# Fitting a minibinder to a phage head-tail connector protein

The target is a phage gp6-like head-tail connector protein from Bacillota: MITIEDIKDYLGIDYEDLAIITRLKHLKRVADLYLEGALGIDYPKEDERVKEIALIIIEDLYDNHSLNDKVSGNVRRLINDFSLQIKCEMKRKKV

The starting design is an 89-residue minibinder: MSMEEMLKELQEDPYFRPVAEKGIEVAEMLEKGIPSEEVRKALKEMFRLIKKAQKAAGREGRRLFRFAMMVYARLAAELTRQRLAEEAQ

Predicted structure:
Amino acid sequence: MITIEDIKDYLGIDYEDLAIITRLKHLKRVADLYLEGALGIDYPKEDERVKEIALIIIEDLYDNHSLNDKVSGNVRRLINDFSLQIKCEMKRKKV
Amino acid sequence: MSMEEMLKELQEDPYFRPVAEKGIEVAEMLEKGIPSEEVRKALKEMFRLIKKAQKAAGREGRRLFRFAMMVYARLAAELTRQRLAEEAQ
Repeated sequence: MITIEDIKDYLGIDYEDLAIITRLKHLKRVADLYLEGALGIDYPKEDERVKEIALIIIEDLYDNHSLNDKVSGNVRRLINDFSLQIKCEMKRKKV
Repeated sequence: MSMEEMLKELQEDPYFRPVAEKGIEVAEMLEKGIPSEEVRKALKEMFRLIKKAQKAAGREGRRLFRFAMMVYARLAAELTRQRLAEEAQ
């Protein structure tokens, strides 16, 4: 699973600010909910592609100052396209 | 933004150019009906190149990293649809 430090590094935040950390913790939770909705509660949290998509979700929410935790249409399409691939792979592995 | 527009921007950047070239290769493989397992291998290499470009470009490459992942995901979705169609035959 990605860490707050991973998110800070990705976003270029290299200072300590409690309000920022609190917001990043919230956005991490929102990204988890998006991925759970798309892939299921047991989605592969250590998959490198999943980690990169999580960072993109968080970036989208962070940069757009979203008050209602809604990702942009481009990121929604990214999640949908990605989930098609991953769900198919998960199904094949359960055989 | 269209996949062609994103690929053009990736192609113009020295760090992301190899990603764009692999993405174009994958798109052509899909058009030609190359067997899905070979396309899957090419897509796996594309992701490796994305991670390499991300590491090299750092913070200033975030916009292009997003484009690279969007292209990757669209091609992966096309591959998945092709695999499902192959299984239905």

The site is mostly helical. An acidic stretch of the target (Glu48, Glu52, Glu59 and Asp60) runs alongside its Tyr10, Ile53 and Ile56, while a second stretch extends from Asn74 to Arg92. The binder lays its fourth helix across both, with its third helix joining in near the target's Glu52.

Every structure and binding effect described here is computed, not measured. Each mutant is built on and compared with the template, the best design so far.

## The two ends of the interface

Does Lys51Leu weaken the interaction between binder and target? Prediction: no, it is essentially unaffected. Lys51, on the binder's third helix, forms a salt bridge with the target's Glu52. Leucine gives up the charge pairing but still rests against that glutamate. New polar contacts from binder Arg62 and Arg66 may compensate. The template stays as it is.

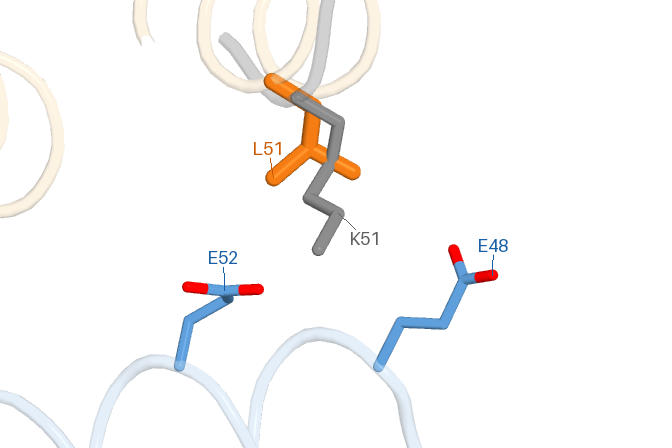
Lys51Leu beside target Glu48 and Glu52, with the old side chain in gray, the new one in orange and target residues in blue. These views use one predicted model apiece and draw its polar contacts as dashes; the text follows the consensus of the predictions, so the two can differ.

If Arg83Met went into the binder, would the complex be more or less stable? Prediction: about equally stable. Arg83, late in the fourth helix, sits close to another positive charge, the target's Arg92. Methionine replaces that pairing with a neutral contact, but removing the like charge is apparently not enough to help. The mutation is not kept.

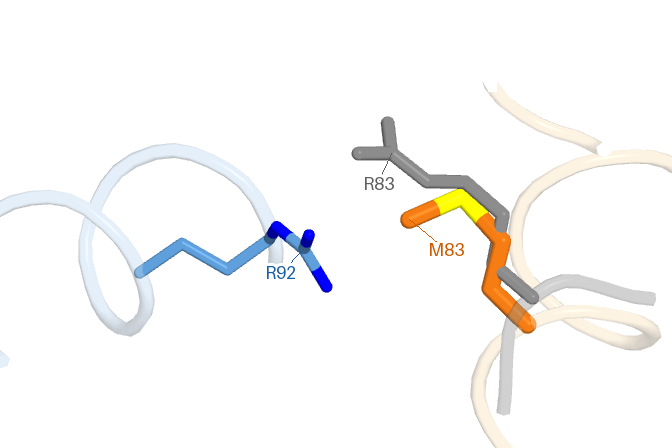
Arg83Met with the target's Arg92.

Is binding preserved, improved or reduced following Ala73Leu + Glu87Asp? Prediction: greatly reduced. In the template's fourth helix, Ala73 grazes target Leu78, Asp81 and Phe82, and Glu87 pairs with target Arg92. The mutant has no reliable modelled placement on the target. Leucine might crowd the interface, or the shorter aspartate might fall short of its partner, but neither can be singled out.

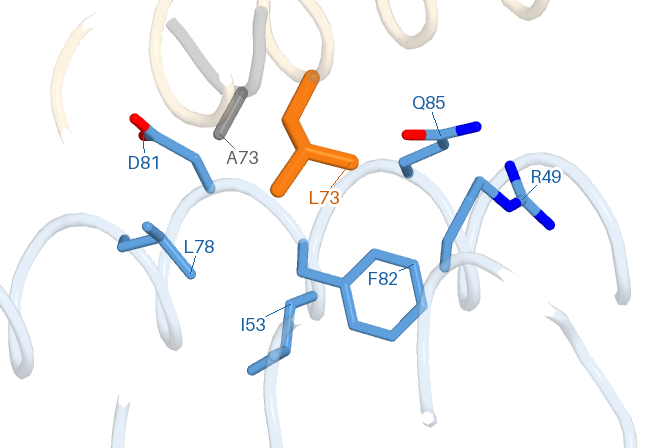
Ala73Leu among target residues including Leu78, Asp81 and Phe82.

Consider Phe47Val. Does it raise, lower or preserve binding? Prediction: it lowers binding sharply. From the third helix, the binder's Phe47 lies against target Glu48, Arg49 and Glu52. Valine makes no lasting contact, and binder Lys51 also loses its hold on Glu52. The long side chains of charged residues offer a ring useful packing surface, which valine is probably too short to reach.

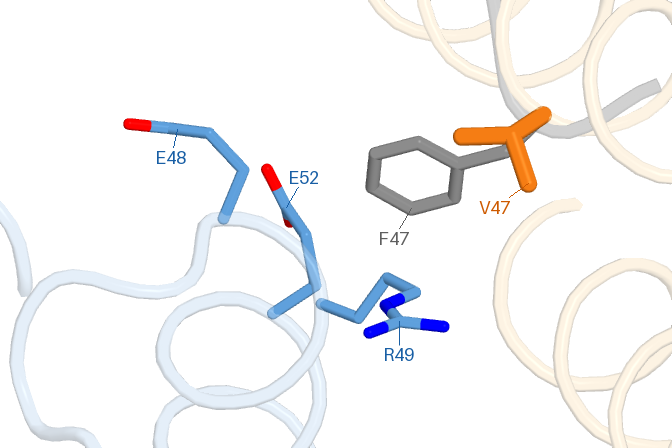
Phe47Val facing target Glu48, Arg49 and Glu52.

Is Thr80Ser a gain or a loss for binding? Prediction: seemingly a gain. At this fourth-helix position, both residues touch target Leu84 and Cys88, and serine keeps the hydroxyl while shedding a methyl group. Farther away, binder Arg62 gains a hydrogen bond to the backbone of target Tyr10, though that bond also appears in mutants that bring no benefit. Perhaps the smaller residue lets the helix settle better. Thr80Ser enters the template.

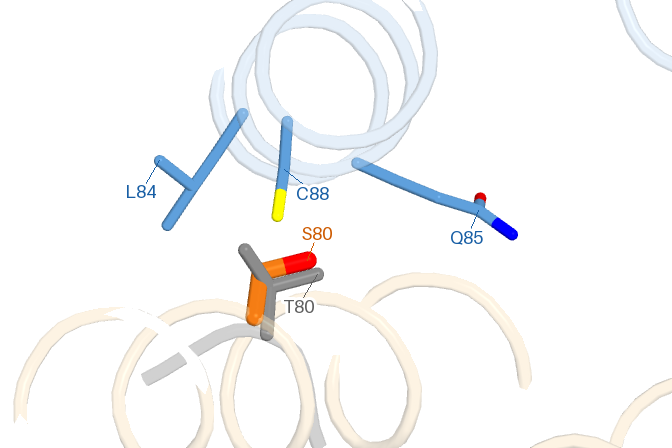
Thr80Ser near target Leu84, Gln85 and Cys88.

## Along the fourth helix and its neighbor

Does Ala73Val weaken the interaction? Prediction: yes, severely. Where alanine only brushes target Leu78, Asp81 and Phe82, valine presses against all three. More contact is not automatically better: two of these partners are hydrophobic, but placing a nonpolar branch against the charged Asp81 may be costly.

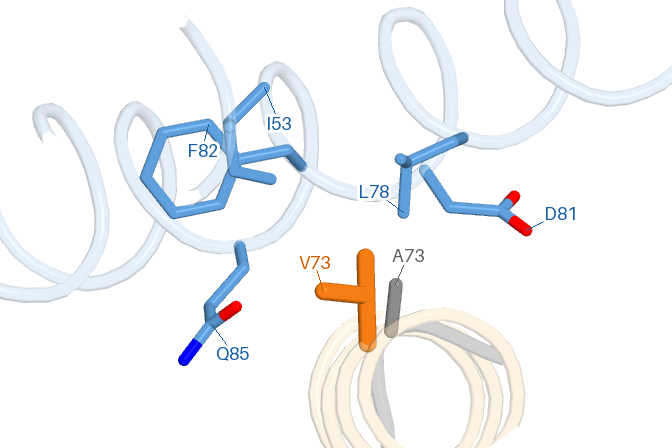
Ala73Val with target Ile53, Leu78, Asp81, Phe82 and Gln85.

Would Arg62Lys make the complex more or less stable? Prediction: less stable. Early in the fourth helix, Arg62 lies against target Tyr10 and Leu11, hydrogen-bonds to both backbones and forms a salt bridge with target Glu59. Lysine retains the bridge and the Tyr10 contacts but loses Leu11. Arginine's broad tip, with several hydrogen-bond donors, seems to supply something that charge alone cannot.

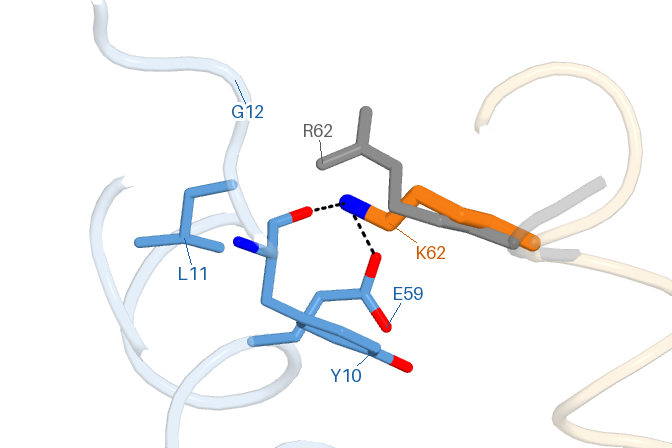
Arg62Lys beside target Tyr10, Leu11, Gly12 and Glu59.

Is binding preserved, improved or reduced with Lys51Arg + Arg83Gln? Prediction: preserved. Like the current template's Lys51, arginine bridges to target Glu48 and Glu52. Gln83 keeps contact with target Cys88 but leaves target Arg92, which loses its salt bridge to binder Glu87 and now has binder Arg40 nearby. One repulsion may simply be traded for another. Neither mutation is carried forward.

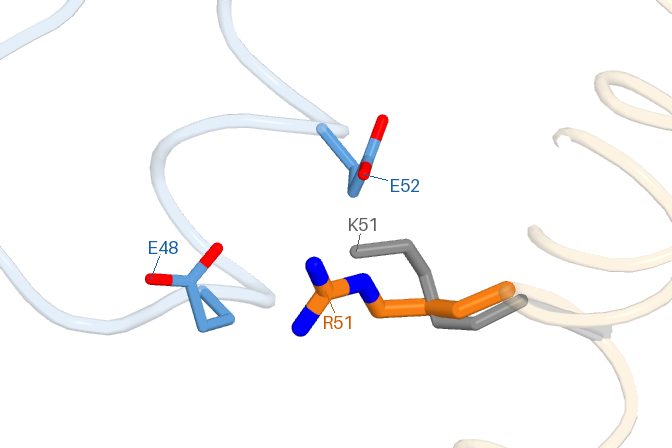
Lys51Arg with target Glu48 and Glu52.

Consider Ala76Thr. Does it raise, lower or preserve binding? Prediction: it lowers binding substantially. Both side chains meet the target's Gln85 from the middle of the fourth helix. With threonine, however, Gln85 hydrogen-bonds to binder Ser80 in place of binder Tyr72, and Ser80 leaves target Cys88. The added bulk appears to disturb a favorable arrangement around the glutamine.

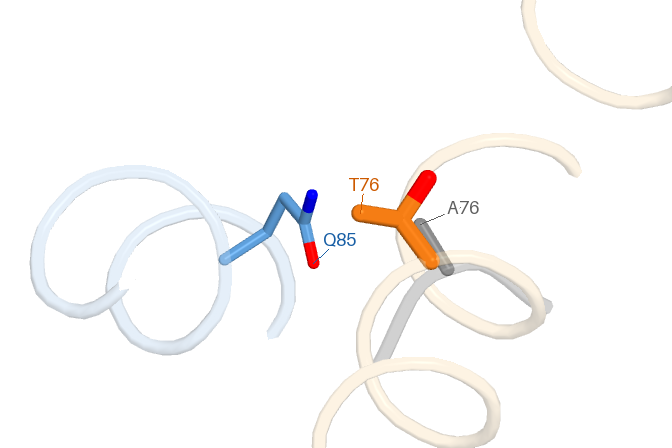
Ala76Thr next to the target's Gln85.

Does Ala77Phe count as a gain or a loss? Prediction: seemingly a large loss. One step along the helix, Ala77 sits against target Asp81. Phenylalanine also reaches target Leu84, but binder Arg74 loses contact with target Arg77. A big nonpolar ring beside an aspartate may shield the charge from water and push the helices out of alignment.

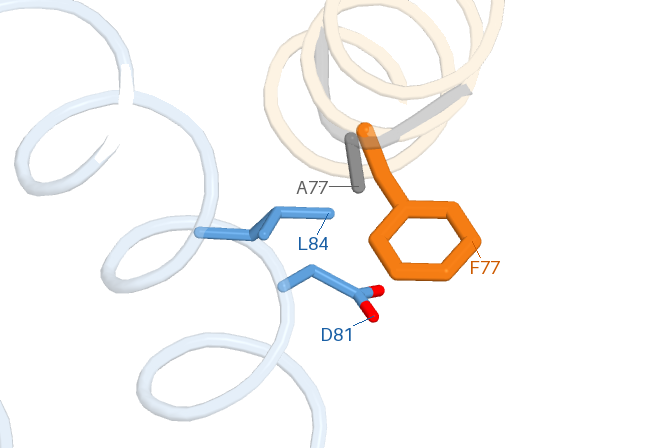
Ala77Phe with target Asp81 and Leu84.

Does Phe47Tyr weaken the interaction? Prediction: yes, it does. In this template Phe47 touches target Glu48 and Arg49, whereas tyrosine touches only Arg49, and binder Lys51 loses its packing against target Glu52. New contacts from binder Met70 and Arg74 do not make up the difference. The added hydroxyl probably shifts the ring, though the cost is smaller than with valine.

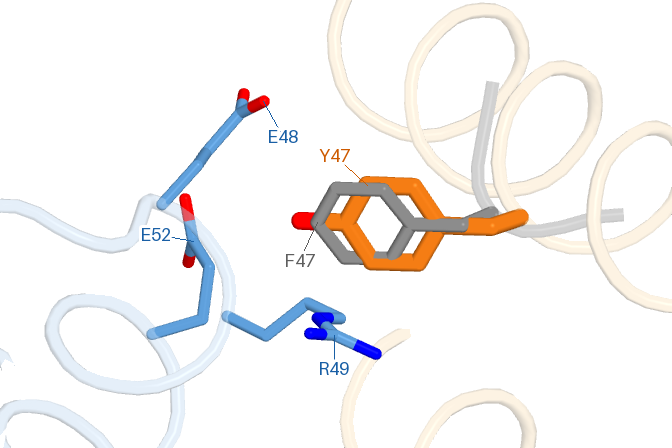
Phe47Tyr beside target Glu48, Arg49 and Glu52.

With Ala77Val in the binder, would the complex be more or less stable? Prediction: much less stable. Like phenylalanine, valine keeps target Asp81 and adds Leu84. Meanwhile binder Lys51 parts from target Glu52, and binder Ser80 from target Cys88. Losses so far apart suggest that even modest bulk here changes how the whole binder sits.

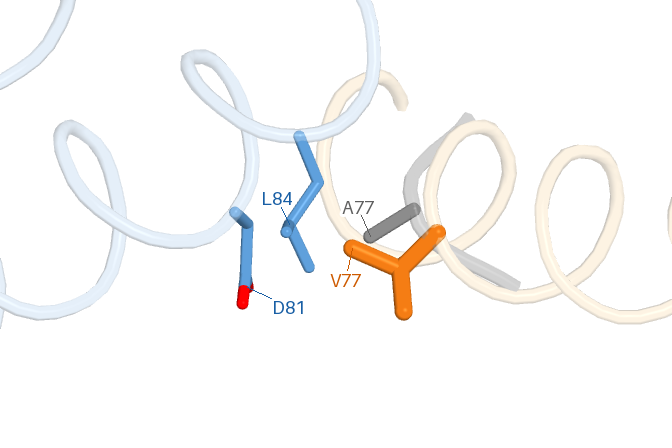
Ala77Val facing target Asp81 and Leu84.

Is binding preserved, improved or reduced following Ala77Leu? Prediction: greatly reduced. No dependable bound arrangement emerges, so there are no new contacts to interpret. With an aromatic ring, a short branch and a longer branch all faring badly, the likely lesson is that alanine's place against target Asp81 has little room to spare.

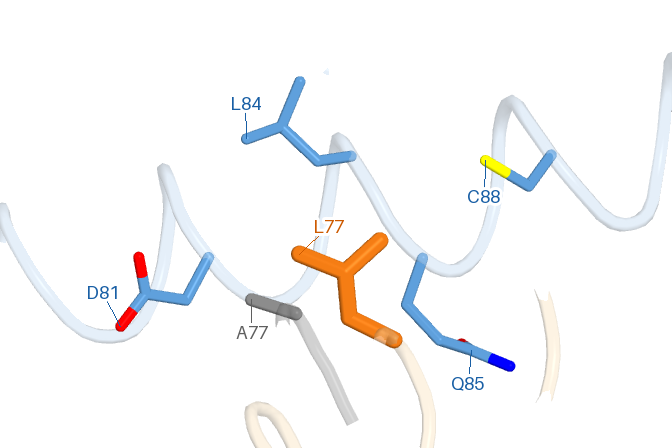
Ala77Leu with target Asp81, Leu84, Gln85 and Cys88.

## Opposite the target's Leu78 to Arg92

Consider Arg83Glu. Does it raise, lower or preserve binding? Prediction: it raises binding. The template's Arg83 lies against target Cys88 and Arg92. Glutamate only skims Arg92, which loses its bridge to binder Glu87 and gains binder Arg40 as a neighbor, so direct contacts do not explain the improvement well. Since the neutral replacements bring no gain, longer-range attraction to Arg92 is a plausible cause. Arg83Glu joins Thr80Ser in the template.

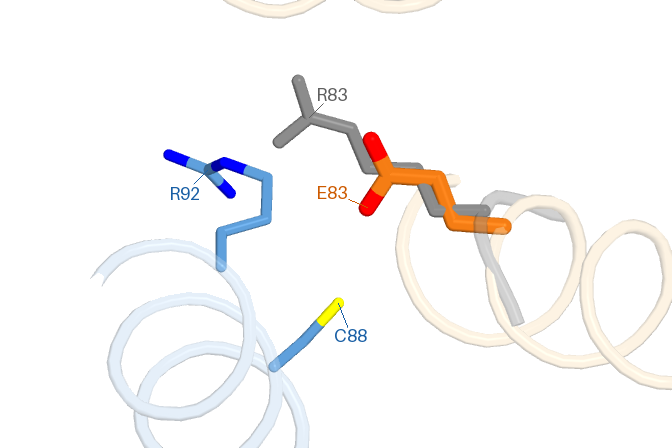
Arg83Glu near target Cys88 and Arg92.

Is Ala73Thr a gain or a loss? Prediction: seemingly neither, a wash. Threonine turns alanine's glancing contacts with target Leu78 and Phe82 into real packing, without pressing on Asp81. It is about as large as valine, so size alone cannot explain valine's result. Its hydroxyl may suit this partly polar spot better, although the two are tested on different templates. Ala73 stays.

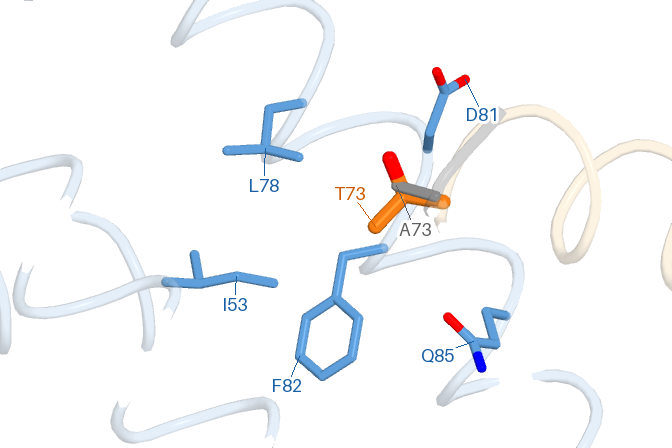
Ala73Thr among target Ile53, Leu78, Asp81, Phe82 and Gln85.

Does Ala76Ile weaken the interaction? Prediction: yes. Isoleucine still touches target Gln85, whose hydrogen bonding again switches from binder Tyr72 to Ser80. Binder Arg66 also loses a salt bridge to target Asp60. Both replacements at position 76 thus point to the value of the Tyr72 bond, though the contacts leave unclear why the larger isoleucine costs less than threonine.

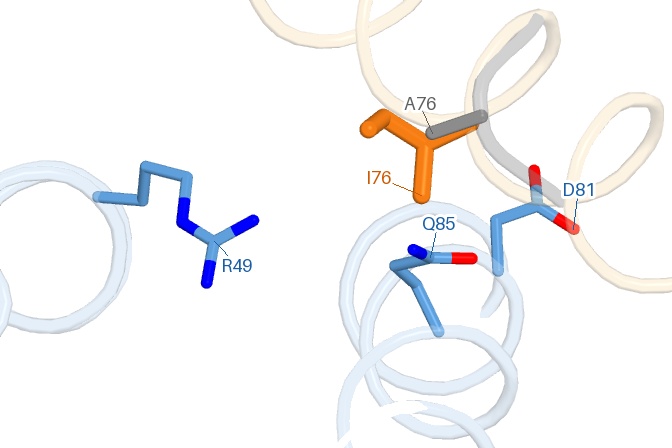
Ala76Ile with target Arg49, Asp81 and Gln85.

## Around the target's Tyr10, Glu52 and Cys88

If Arg62Phe went into the binder, would the complex be more or less stable? Prediction: far less stable. The ring still rests on target Tyr10, but it cannot reproduce arginine's backbone hydrogen bonds or its salt bridge with target Glu59. Binder Lys51 and Arg74 lose contacts too. Lysine keeps part of this polar network and suffers less, suggesting that the network matters more than bulk.

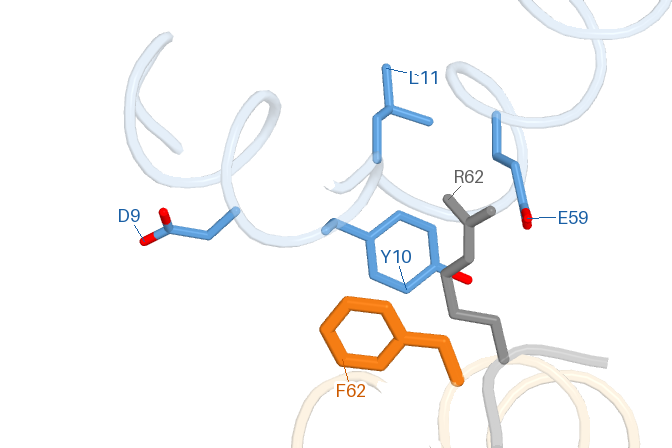
Arg62Phe beside target Asp9, Tyr10, Leu11 and Glu59.

Is binding preserved, improved or reduced after Ser80Ile? Prediction: reduced. Isoleucine meets the same target residues as serine, Leu84 and Cys88, while contacts shift around binder Arg40, Ala73 and Arg74. Those hydrophobic partners might seem to invite isoleucine, yet serine beats both it and threonine. A small, unbranched residue apparently fits best.

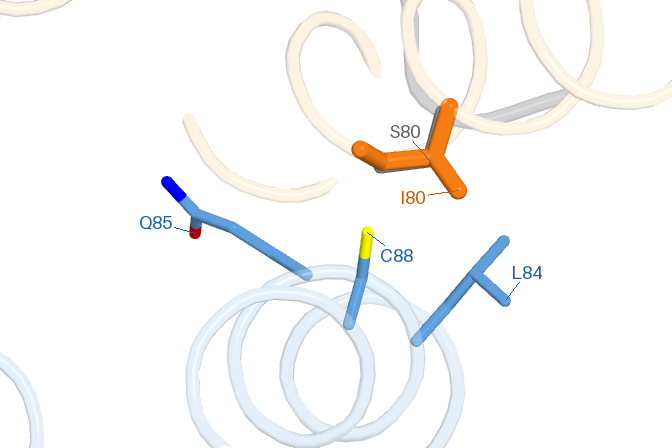
Ser80Ile facing target Leu84, Gln85 and Cys88.

Consider Lys51Leu + Phe65His. Does the pair raise, lower or preserve binding? Prediction: it raises binding. On the fourth helix, His65 keeps phenylalanine's packing against target Tyr10, Glu52 and Ile56 and adds hydrogen bonds to the first two. Leu51 touches Glu52 without the old salt bridge. Binder Met69 gains contact with target Glu52 and Ile53, while binder Arg66 leaves Ile56.

A polar ring plausibly suits these partly polar surroundings. Lys51Leu alone is neutral in the starting design, which hints at a role for histidine, but Phe65His is never tested alone, so the gain belongs to the pair. Both enter the template.

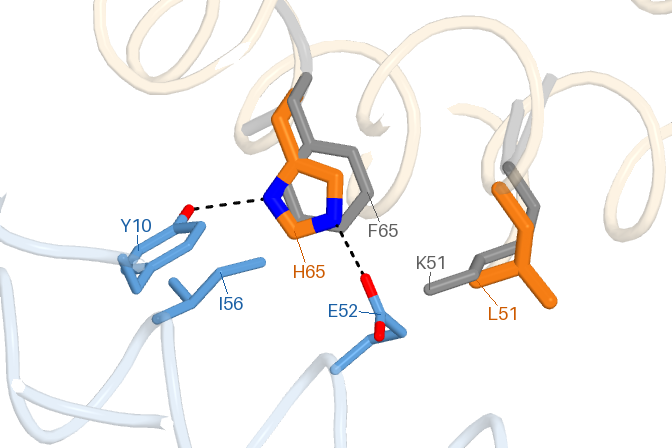
Lys51Leu + Phe65His with target Tyr10, Glu52 and Ile56.

## The whole interface

The best design carries Lys51Leu + Phe65His + Thr80Ser + Arg83Glu. It is predicted to bind far better than the starting design, with a confidently modelled interface in which its Glu83 now forms a salt bridge to target Arg92.

Its sequence is: MSMEEMLKELQEDPYFRPVAEKGIEVAEMLEKGIPSEEVRKALKEMFRLILKAQKAAGREGRRLHRFAMMVYARLAAELSRQELAEEAQ

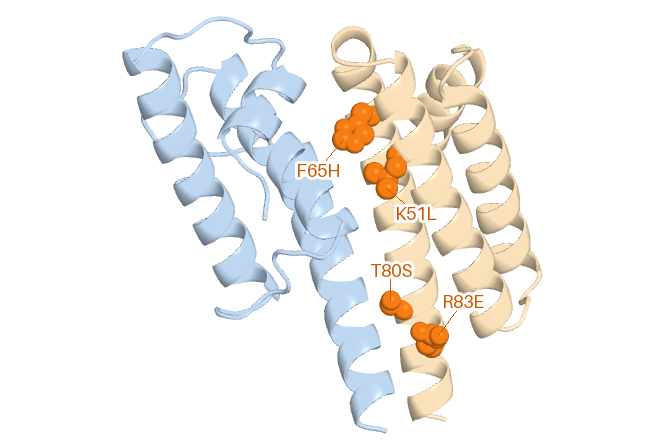
The final complex, with the target in pale blue, the binder in pale orange and the side chains that differ from the start as orange spheres.

What does this target want from a binder? Around its acidic stretch and Tyr10, the predictions favor phenylalanine at binder position 47, lying across target Glu48, Arg49 and Glu52, and arginine at 62, bonding to the backbone of target Tyr10 and Leu11. They also favor histidine at 65 together with leucine at 51, a position that does not appear to need a charge.

Along the target's Asp81 to Cys88, the predictions favor small binder residues: alanine at 76 and 77, serine at 80, and alanine or threonine at 73, with binder Tyr72 keeping its hydrogen bond to target Gln85. Opposite target Arg92, they favor a negative charge at 83.

The changes to avoid are replacing the binder's Phe47 or Arg62, putting a larger nonpolar residue at 73, and adding bulk at 76, 77 or 80, even where it promises extra contact.